Student: The target is the transcriptional activator HlyU from a Candidatus Competibacteraceae bacterium: MAIGSLFKKFLGAGASTPPAAETVDYNGYQIQPQPKQQGGQFVTAGIIRKTIGEQLKEQTFIRADTHTSFDDACAHSVRKAQQIIDEQGDRLFEH

The starting design is an antibody Fv: VH: DVQLQESGPGLVKPSQSLSLTCTVTGYSITSGNSWNWIRQFPGNELEWMGYIDYEGDTYYNPSLKSRISITRDTSKNQFFLQLNPVTTEDTATYYCARLSDLNEMLDYWGQGTLVTVSA VL: DIKMTQSPSLMSASPGEKVTMTCSASSSIILLYWYQQKPRSSPKPWIYLWFPYSSGVPARFSGSGSGTSYSLTISSMEAEDAATYYCQQNDKGSRTFGAGTKLEIK

Backbone model:
């Protein structure tokens, strides 16, 4: 992934996230925006997490919306994740 | 485990109505996502027909908009296709499928049911 | 309404061969999806954006492209890859499939 490679290079060898994309708490869920770069634009994407019982659940999402700014893509990714959480609750982890 | 299964008549006469049922198990059709009808013609071309979402709102392929209706019965966890009137050009295998709100792919499909429109 | 054109409509490849098939859109699209369909089976999710849909899709499959021009690549053909591949776009309430590329094993 071009974005993943850039993050590793920016953070140094062997480093992994967390970085550039701030995690947002919402209704007991943690949303990590993770826009994907496509050409000169960023596509809405991210990870929704929640600890249920003692297990950390994760679910990725991607939607066909683009933005020219990474910060705008992050904000929009958070709003889409909030919509998915509102629709589905914990069932979003059942695929 | 999410499963979808189509049912309905396999033979319909021209000018009549095609009616199909999709029965969904393992996931409530009111819990999220969108519930779609897709058809595959004898030449293997796929056509998206439309969906009913988890709130009951419908969206249709413009090419079919005058003839298509998608409805649901939430108490039976079923959604329905009605296409009226039909011609022999509507002969196809009809699939129901779930469109994921997470990634916008059609992730679960039924087995499909062949509908032949013939006099 | 966006027209999706897949090329070629039919192709063959020997085991180990690199396979590339194309999908063109009549106007720029954001995300392209690929489905695999084998005889007597329904289509299955296969590629979203550039990546295999799930761990059930072999790593030899990848997608590429942007704007109006997209490709699906198999780095090394295997017999189980013989299938028809459909591209599909989702643009705000409209979903359009390509006509498919049928891939056969030699």
């Amino acid at each position: 992934m071009a974005i993943g490679s850039l993050f590793k290079k920016f953070l140094g060898a062997g480093a992994s996230t967390p970085p550039a994309a701030e995690t947002v708490d919402y209704n007991g869920y943690q949303i990590q925006p993770q826009p994907k770069q496509q050409g000169g634009q960023f596509v809405t994407a991210g990870i929704i997490r929640k600890t249920i019982g003692e297990q950390l659940k994760e679910q990725t999402f991607i939607r066909a919306d683009t933005h020219t700014s990474f910060d705008d893509a992050c904000a929009h990714s958070v709003r889409k994740a909030q919509q998915i959480i509102d629709e589905q609750g914990d069932r979003l982890f059942e695929h | 485990d999410v499963q979808l299964q189509e049912s309905g008549p396999g033979l319909v006469k021209p000018s009549q109505s095609l009616s199909l049922t999709c029965t969904v198990t393992g996931y409530s059709i009111t819990s999220g996502n969108s519930w779609n009808w897709i058809r595959q013609f004898p030449g293997n071309e796929l056509e998206w027909m439309g969906y009913i979402d988890y709130e009951g709102d419908t969206y249709y392929n413009p090419s079919l908009k005058s003839r298509i209706s998608i409805t649901r019965d939430t108490s039976k966890n079923q959604f329905f296709l009605q296409l009226n009137p039909v011609t022999t050009e509507d002969t196809a295998t009809y699939y129901c499928a779930r469109l994921s709100d997470l990634n916008e792919m059609l992730d679960y499909w039924g087995q499909g049911t062949l509908v032949t429109v013939s006099a | 309404d966006i027209k999706m054109t897949q090329s070629p409509s039919l192709m063959s490849a020997s085991p180990g061969e690199k396979v590339t098939m194309t999908c063109s859109a009549s106007s720029s699209i954001i995300l392209l999806y690929w489905y695999q369909q084998k005889p007597r089976s329904s289509p299955k999710p296969w590629i979203y954006l550039w990546f295999p849909y799930s761990s059930g899709v072999p790593a030899r499959f990848s997608g590429s492209g942007s704007g109006t021009s997209y490709s699906l690549t198999i780095s090394s053909m295997e017999a189980e890859d013989a299938a028809t591949y459909y591209c599909q776009q989702n643009d705000k309430g409209s979903r359009t499939f390509g006509a498919g590329t049928k891939l056969e094993i030699k």

How does it sit?

Tutor: Every structure and binding effect here is computed, not measured. HC and LC mark the binder's heavy and light chains, each numbered sequentially.

In CDR-H3, HC D101, L102 and E104 meet target residues Q59 and F61 through A64, with HC L102 also reaching I84. HC Y54 and S31 touch the target's helical E87 and R91, respectively. LC L31, Y48 and L49 gather around target I62, while LC I30 and W50 meet target Q38.

Student: What does the first round, HC D101S, do?

Tutor: It is predicted to bind worse. Serine keeps the backbone hydrogen bond to target R63, adds a bond to target Q88 and removes a negative charge near target E87. That sounds helpful, so the contacts don't explain the loss.

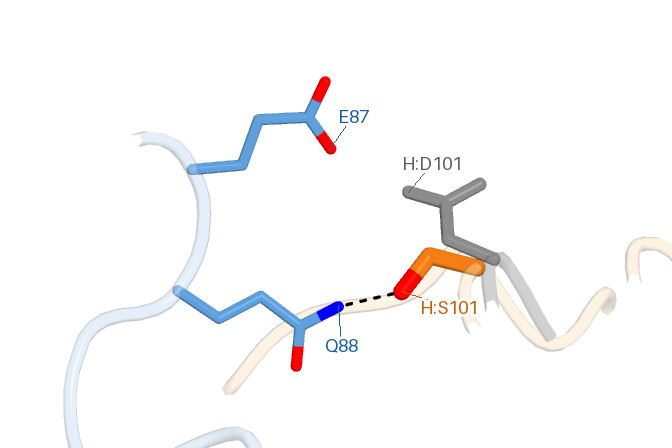
HC D101S near target E87 and Q88, with the old side chain gray, the new one orange and target residues blue. Each close-up shows one of several predicted models, with close polar atoms joined by dashes; only those that persist from model to model count as bonds in the text.

Student: And HC D101T?

Tutor: Computed binding goes down. Threonine makes the same bonds as serine, so neither small hydroxyl side chain replaces whatever aspartate contributes.

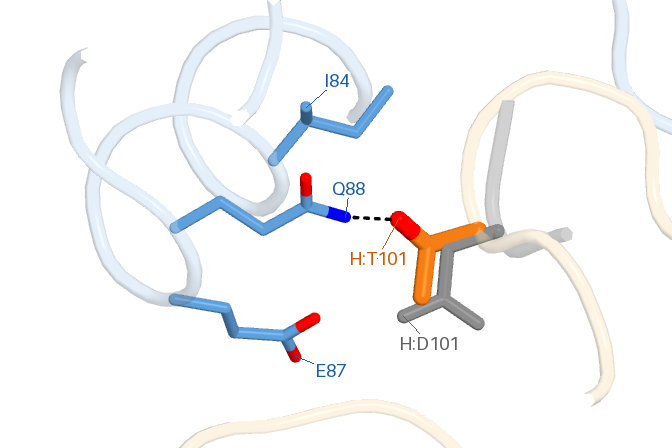
HC D101T near target I84, E87 and Q88.

Student: What about HC E104L?

Tutor: It is expected to be a far weaker binder. Glutamate forms a salt bridge with target R63 and hydrogen-bonds to the backbone of target A64. Leucine's side chain can do neither, which probably matters, though its placement is too uncertain to interpret.

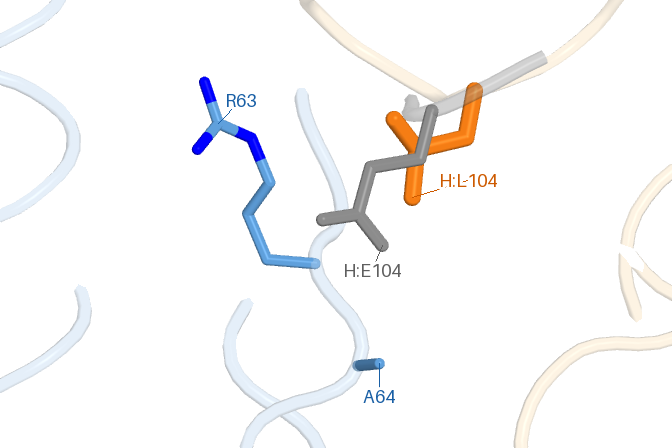
HC E104L with target R63 and A64.

Student: How does HC L102F fare?

Tutor: It underperforms in silico. Phenylalanine retains leucine's contacts with target Q59, F61 and I84 and the backbone bond to I62, and also reaches target L92 and H95. LC Y70 gains a hydrogen bond to target Q38 as well. Despite the extra contacts, the ring may fit less comfortably.

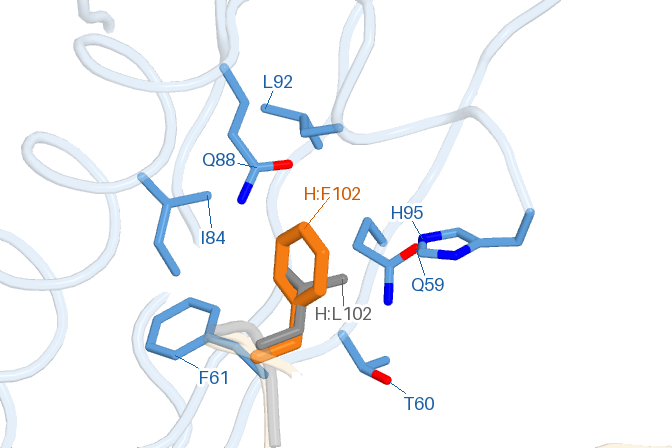
HC L102F among target Q59, F61, I84, L92 and H95.

Student: And HC N33Y, in CDR-H1?

Tutor: This substitution is predicted to diminish binding. Asparagine only grazes target Q88, whereas tyrosine hydrogen-bonds to it. However, HC Y54 stops resting against target E87, suggesting that the added bulk disturbs a neighbor.

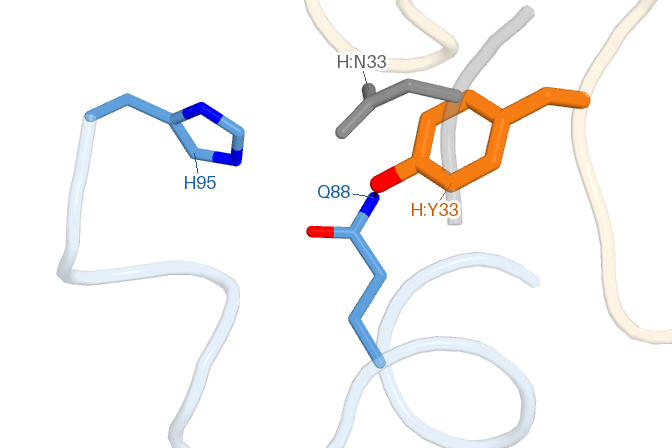
HC N33Y near target Q88 and H95.

Student: What happens with LC W50E, in CDR-L2?

Tutor: Computed binding goes up, making this the incumbent, the design that further substitutions build on. Tryptophan lies against target Q38, while glutamate lightly brushes target K36, and LC I30 gains contact with target V43. An acid near that lysine plausibly supplies electrostatic attraction.

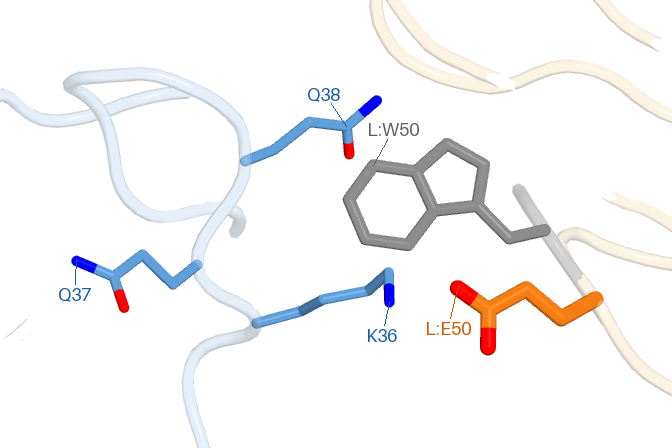
LC W50E beside target K36, Q37 and Q38.

Student: What does HC D101S do on this background?

Tutor: It again underperforms in silico. As before, serine keeps the backbone bond to target R63 and adds a bond to Q88, leaving the preference for aspartate unexplained.

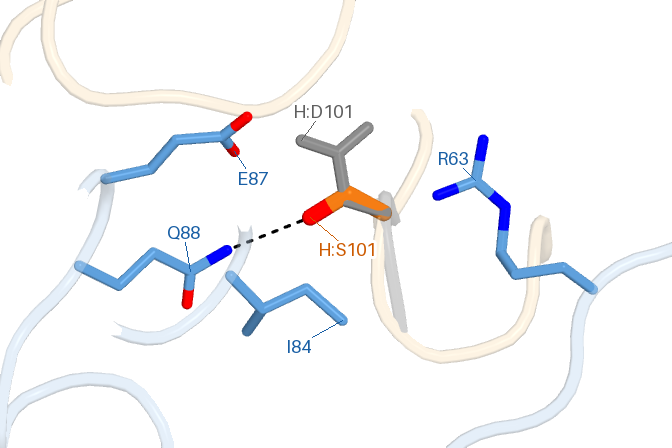
HC D101S with target R63, I84, E87 and Q88.

Student: And HC E104D?

Tutor: It is predicted to bind far worse. Aspartate preserves the salt bridge to target R63 but loses both packing and the backbone hydrogen bond at target A64. LC I30 also loses target V43 and A64. Charge alone seems insufficient: glutamate's extra carbon probably lets it reach both partners.

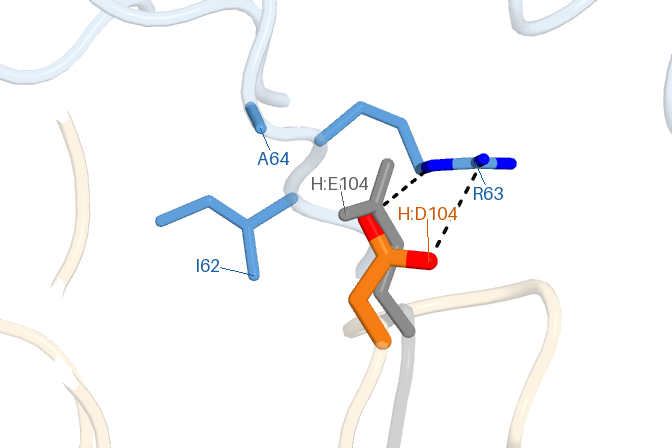
HC E104D beside target I62, R63 and A64.

Student: What about its neighbor, HC N103F?

Tutor: That is expected to be a weaker binder. Asparagine hardly meets target I62, and phenylalanine settles against target T60. The new contact doesn't account for the decline.

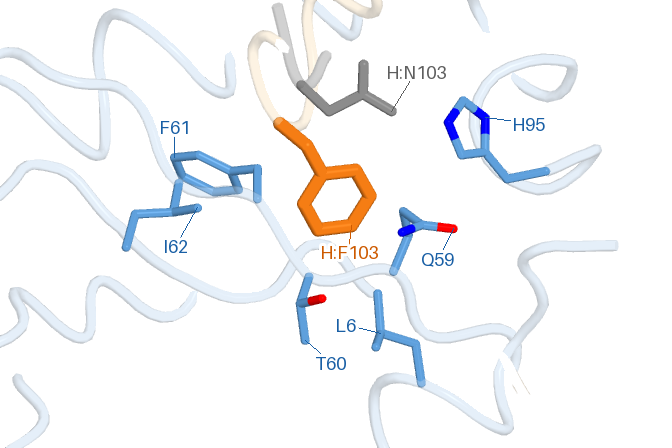
HC N103F near target Q59, T60, F61 and I62.

Student: How does LC I30L, in CDR-L1, do?

Tutor: Computed binding goes down. Leucine keeps the backbone bond to target Q38 and contacts with A64 and T66, but loses target V43. Moving the side chain's branch outward may spoil that fit, even though HC Y108 now touches target H95.

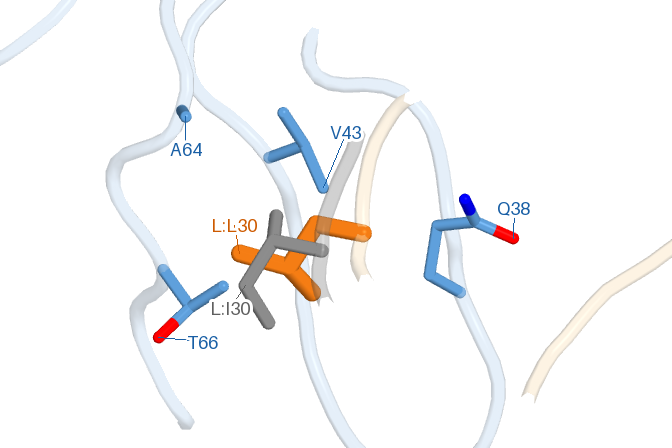
LC I30L with target Q38, V43, A64 and T66.

Student: And LC I30V?

Tutor: It outperforms the incumbent in silico and is carried forward. Valine holds on to target Q38, V43 and T66, giving up A64 in this model. Like isoleucine, it branches next to the backbone, so it may preserve the fit against target V43 with less bulk.

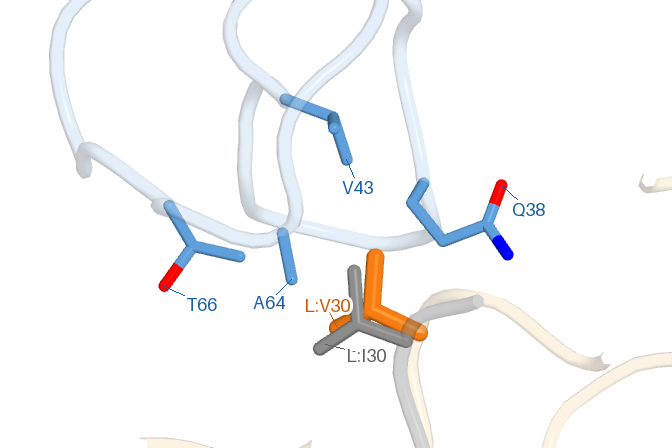
LC I30V with target Q38, V43, A64 and T66.

Student: What about the framework substitution LC Y48W?

Tutor: It is predicted to bind worse. Either ring leans on target I62, so the contacts offer no clear reason.

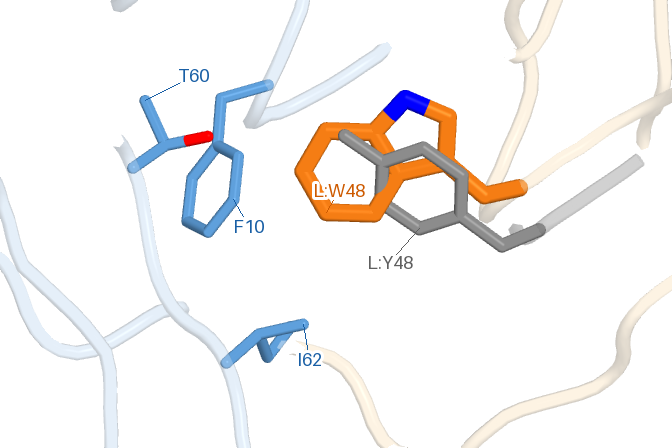
LC Y48W near target F10, T60 and I62.

Student: What does HC Y27K do in CDR-H1?

Tutor: Computed binding goes down sharply. In the incumbent, tyrosine lies against target R91; lysine finds no lasting partner. Hydrogen bonds from HC G26 to target R91 and HC N33 to target Q88 vanish, as does HC Y54's packing against target E87. The ring probably supports this whole patch, and a positive charge may be unwelcome near arginine.

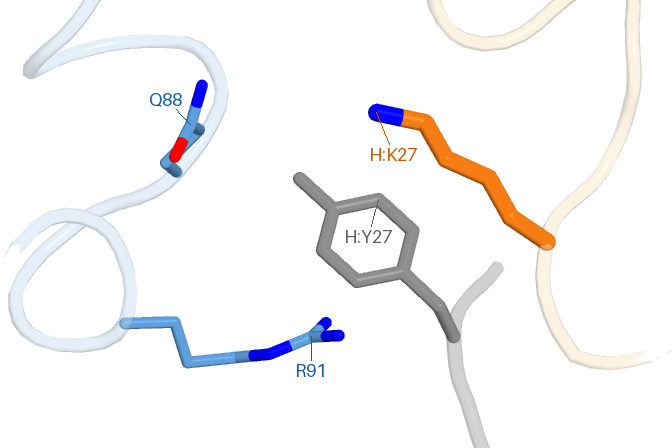
HC Y27K near target Q88 and R91.

Student: And HC N33T?

Tutor: It is predicted to diminish binding. The incumbent's asparagine hydrogen-bonds to target Q88, while threonine makes no stable contact. Packing also disappears between HC Y54 and target E87, and between HC L102 and target F61. With both tyrosine and threonine falling short, asparagine seems to suit the surrounding loops.

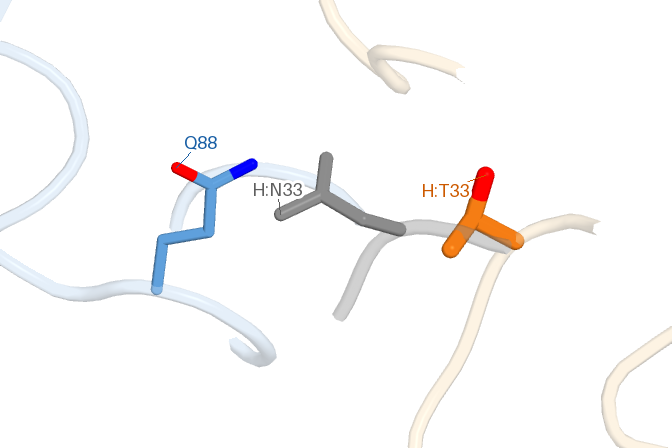
HC N33T beside target Q88.

Student: How does HC Y54H, in CDR-H2, fare?

Tutor: It is expected to be a stronger binder and becomes the incumbent. Histidine keeps tyrosine's packing and hydrogen bond with target E87 but drops the bond to target Q83. The smaller ring may sit more easily against the helix, though the contacts don't establish that.

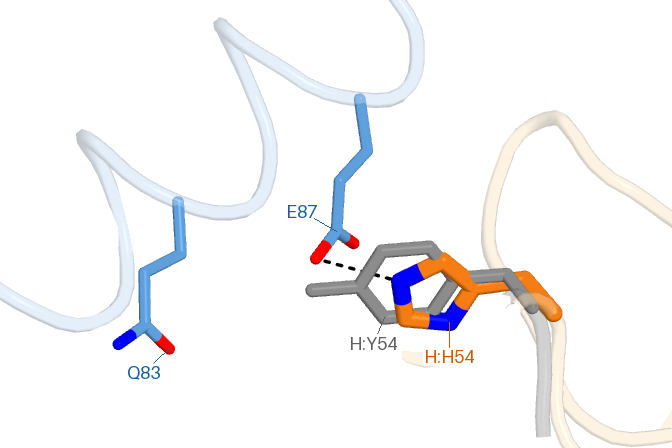
HC Y54H with target Q83 and E87.

Student: And HC H54D from there?

Tutor: Computed binding is about unchanged, so histidine stays. Aspartate loses the bond and packing with target E87, and both it and HC E55 now put negative charge near that acid. LC V30 also loses packing against target Q38. Why this carries no clear cost isn't evident.

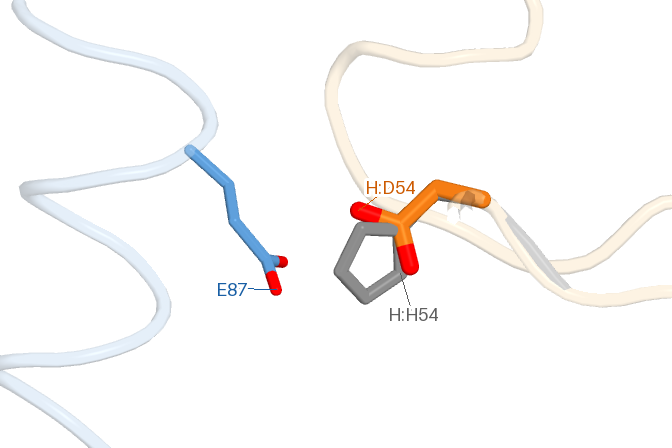
HC H54D near target E87, with the old binder laid onto the new pose.

Student: What about LC D91I, in CDR-L3?

Tutor: It performs about the same in silico and isn't kept. Aspartate only skims target A64, and isoleucine has no persistent contact, suggesting a peripheral position.

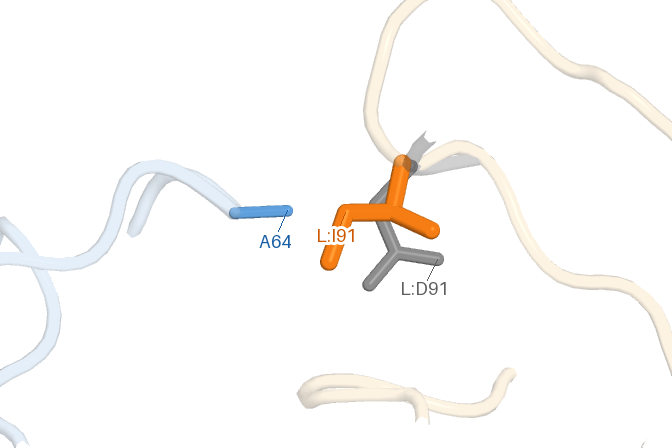
LC D91I near target A64, with the old binder laid onto the new pose.

Student: And LC L31I, in CDR-L1?

Tutor: It is predicted to boost binding and is kept. Both isomers touch target I62, R63 and A64, but LC L49 now gains contact with target Q38. The different branching may help the light chain settle more snugly.

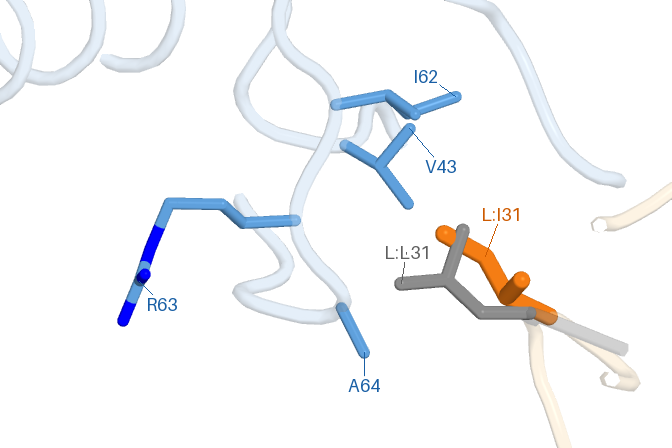
LC L31I among target V43, I62, R63 and A64.

Student: Which design comes out best overall?

Tutor: The one combining HC Y54H with LC I30V, L31I and W50E: VH: DVQLQESGPGLVKPSQSLSLTCTVTGYSITSGNSWNWIRQFPGNELEWMGYIDHEGDTYYNPSLKSRISITRDTSKNQFFLQLNPVTTEDTATYYCARLSDLNEMLDYWGQGTLVTVSA VL: DIKMTQSPSLMSASPGEKVTMTCSASSSIVILYWYQQKPRSSPKPWIYLEFPYSSGVPARFSGSGSGTSYSLTISSMEAEDAATYYCQQNDKGSRTFGAGTKLEIK

It is predicted to bind far better than the starting design. In its confidently modelled interface, LC E50 forms a salt bridge with target K36, and LC V30 touches target A64 as well as V43 and T66.

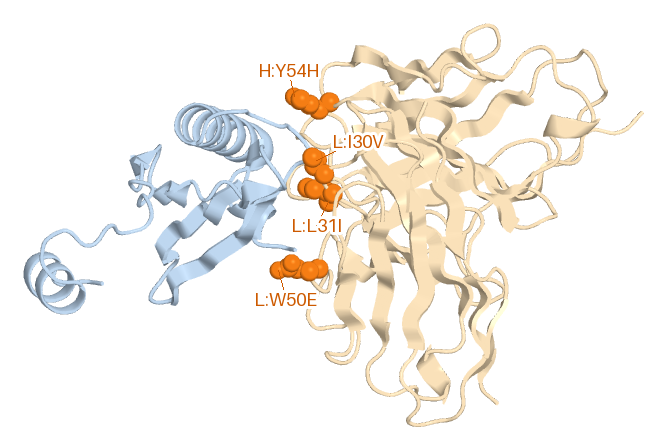
The final complex, with the target pale blue, the binder pale orange and the changed side chains as orange spheres.

Student: What does this target want from a binder?

Tutor: In CDR-H3, the predictions favor aspartate at HC 101, leucine at HC 102 against target F61 and I84, and especially glutamate at HC 104, long enough to engage both target R63 and A64. Along the helical patch, they favor the aromatic HC Y27 against target R91 and the amide of HC N33 at target Q88. At HC 54, histidine beats tyrosine, with aspartate about level with histidine.

On the light chain, they favor hydrophobic side chains branched near the backbone, LC V30 and I31, along with LC Y48 over target I62 and an acid at LC 50 facing target K36.

They most strongly disfavor shortening HC E104, swapping it for leucine, or putting lysine at HC 27. They also disfavor extra aromatic bulk at HC 33, 102 and 103 and LC 48, even where it adds contacts.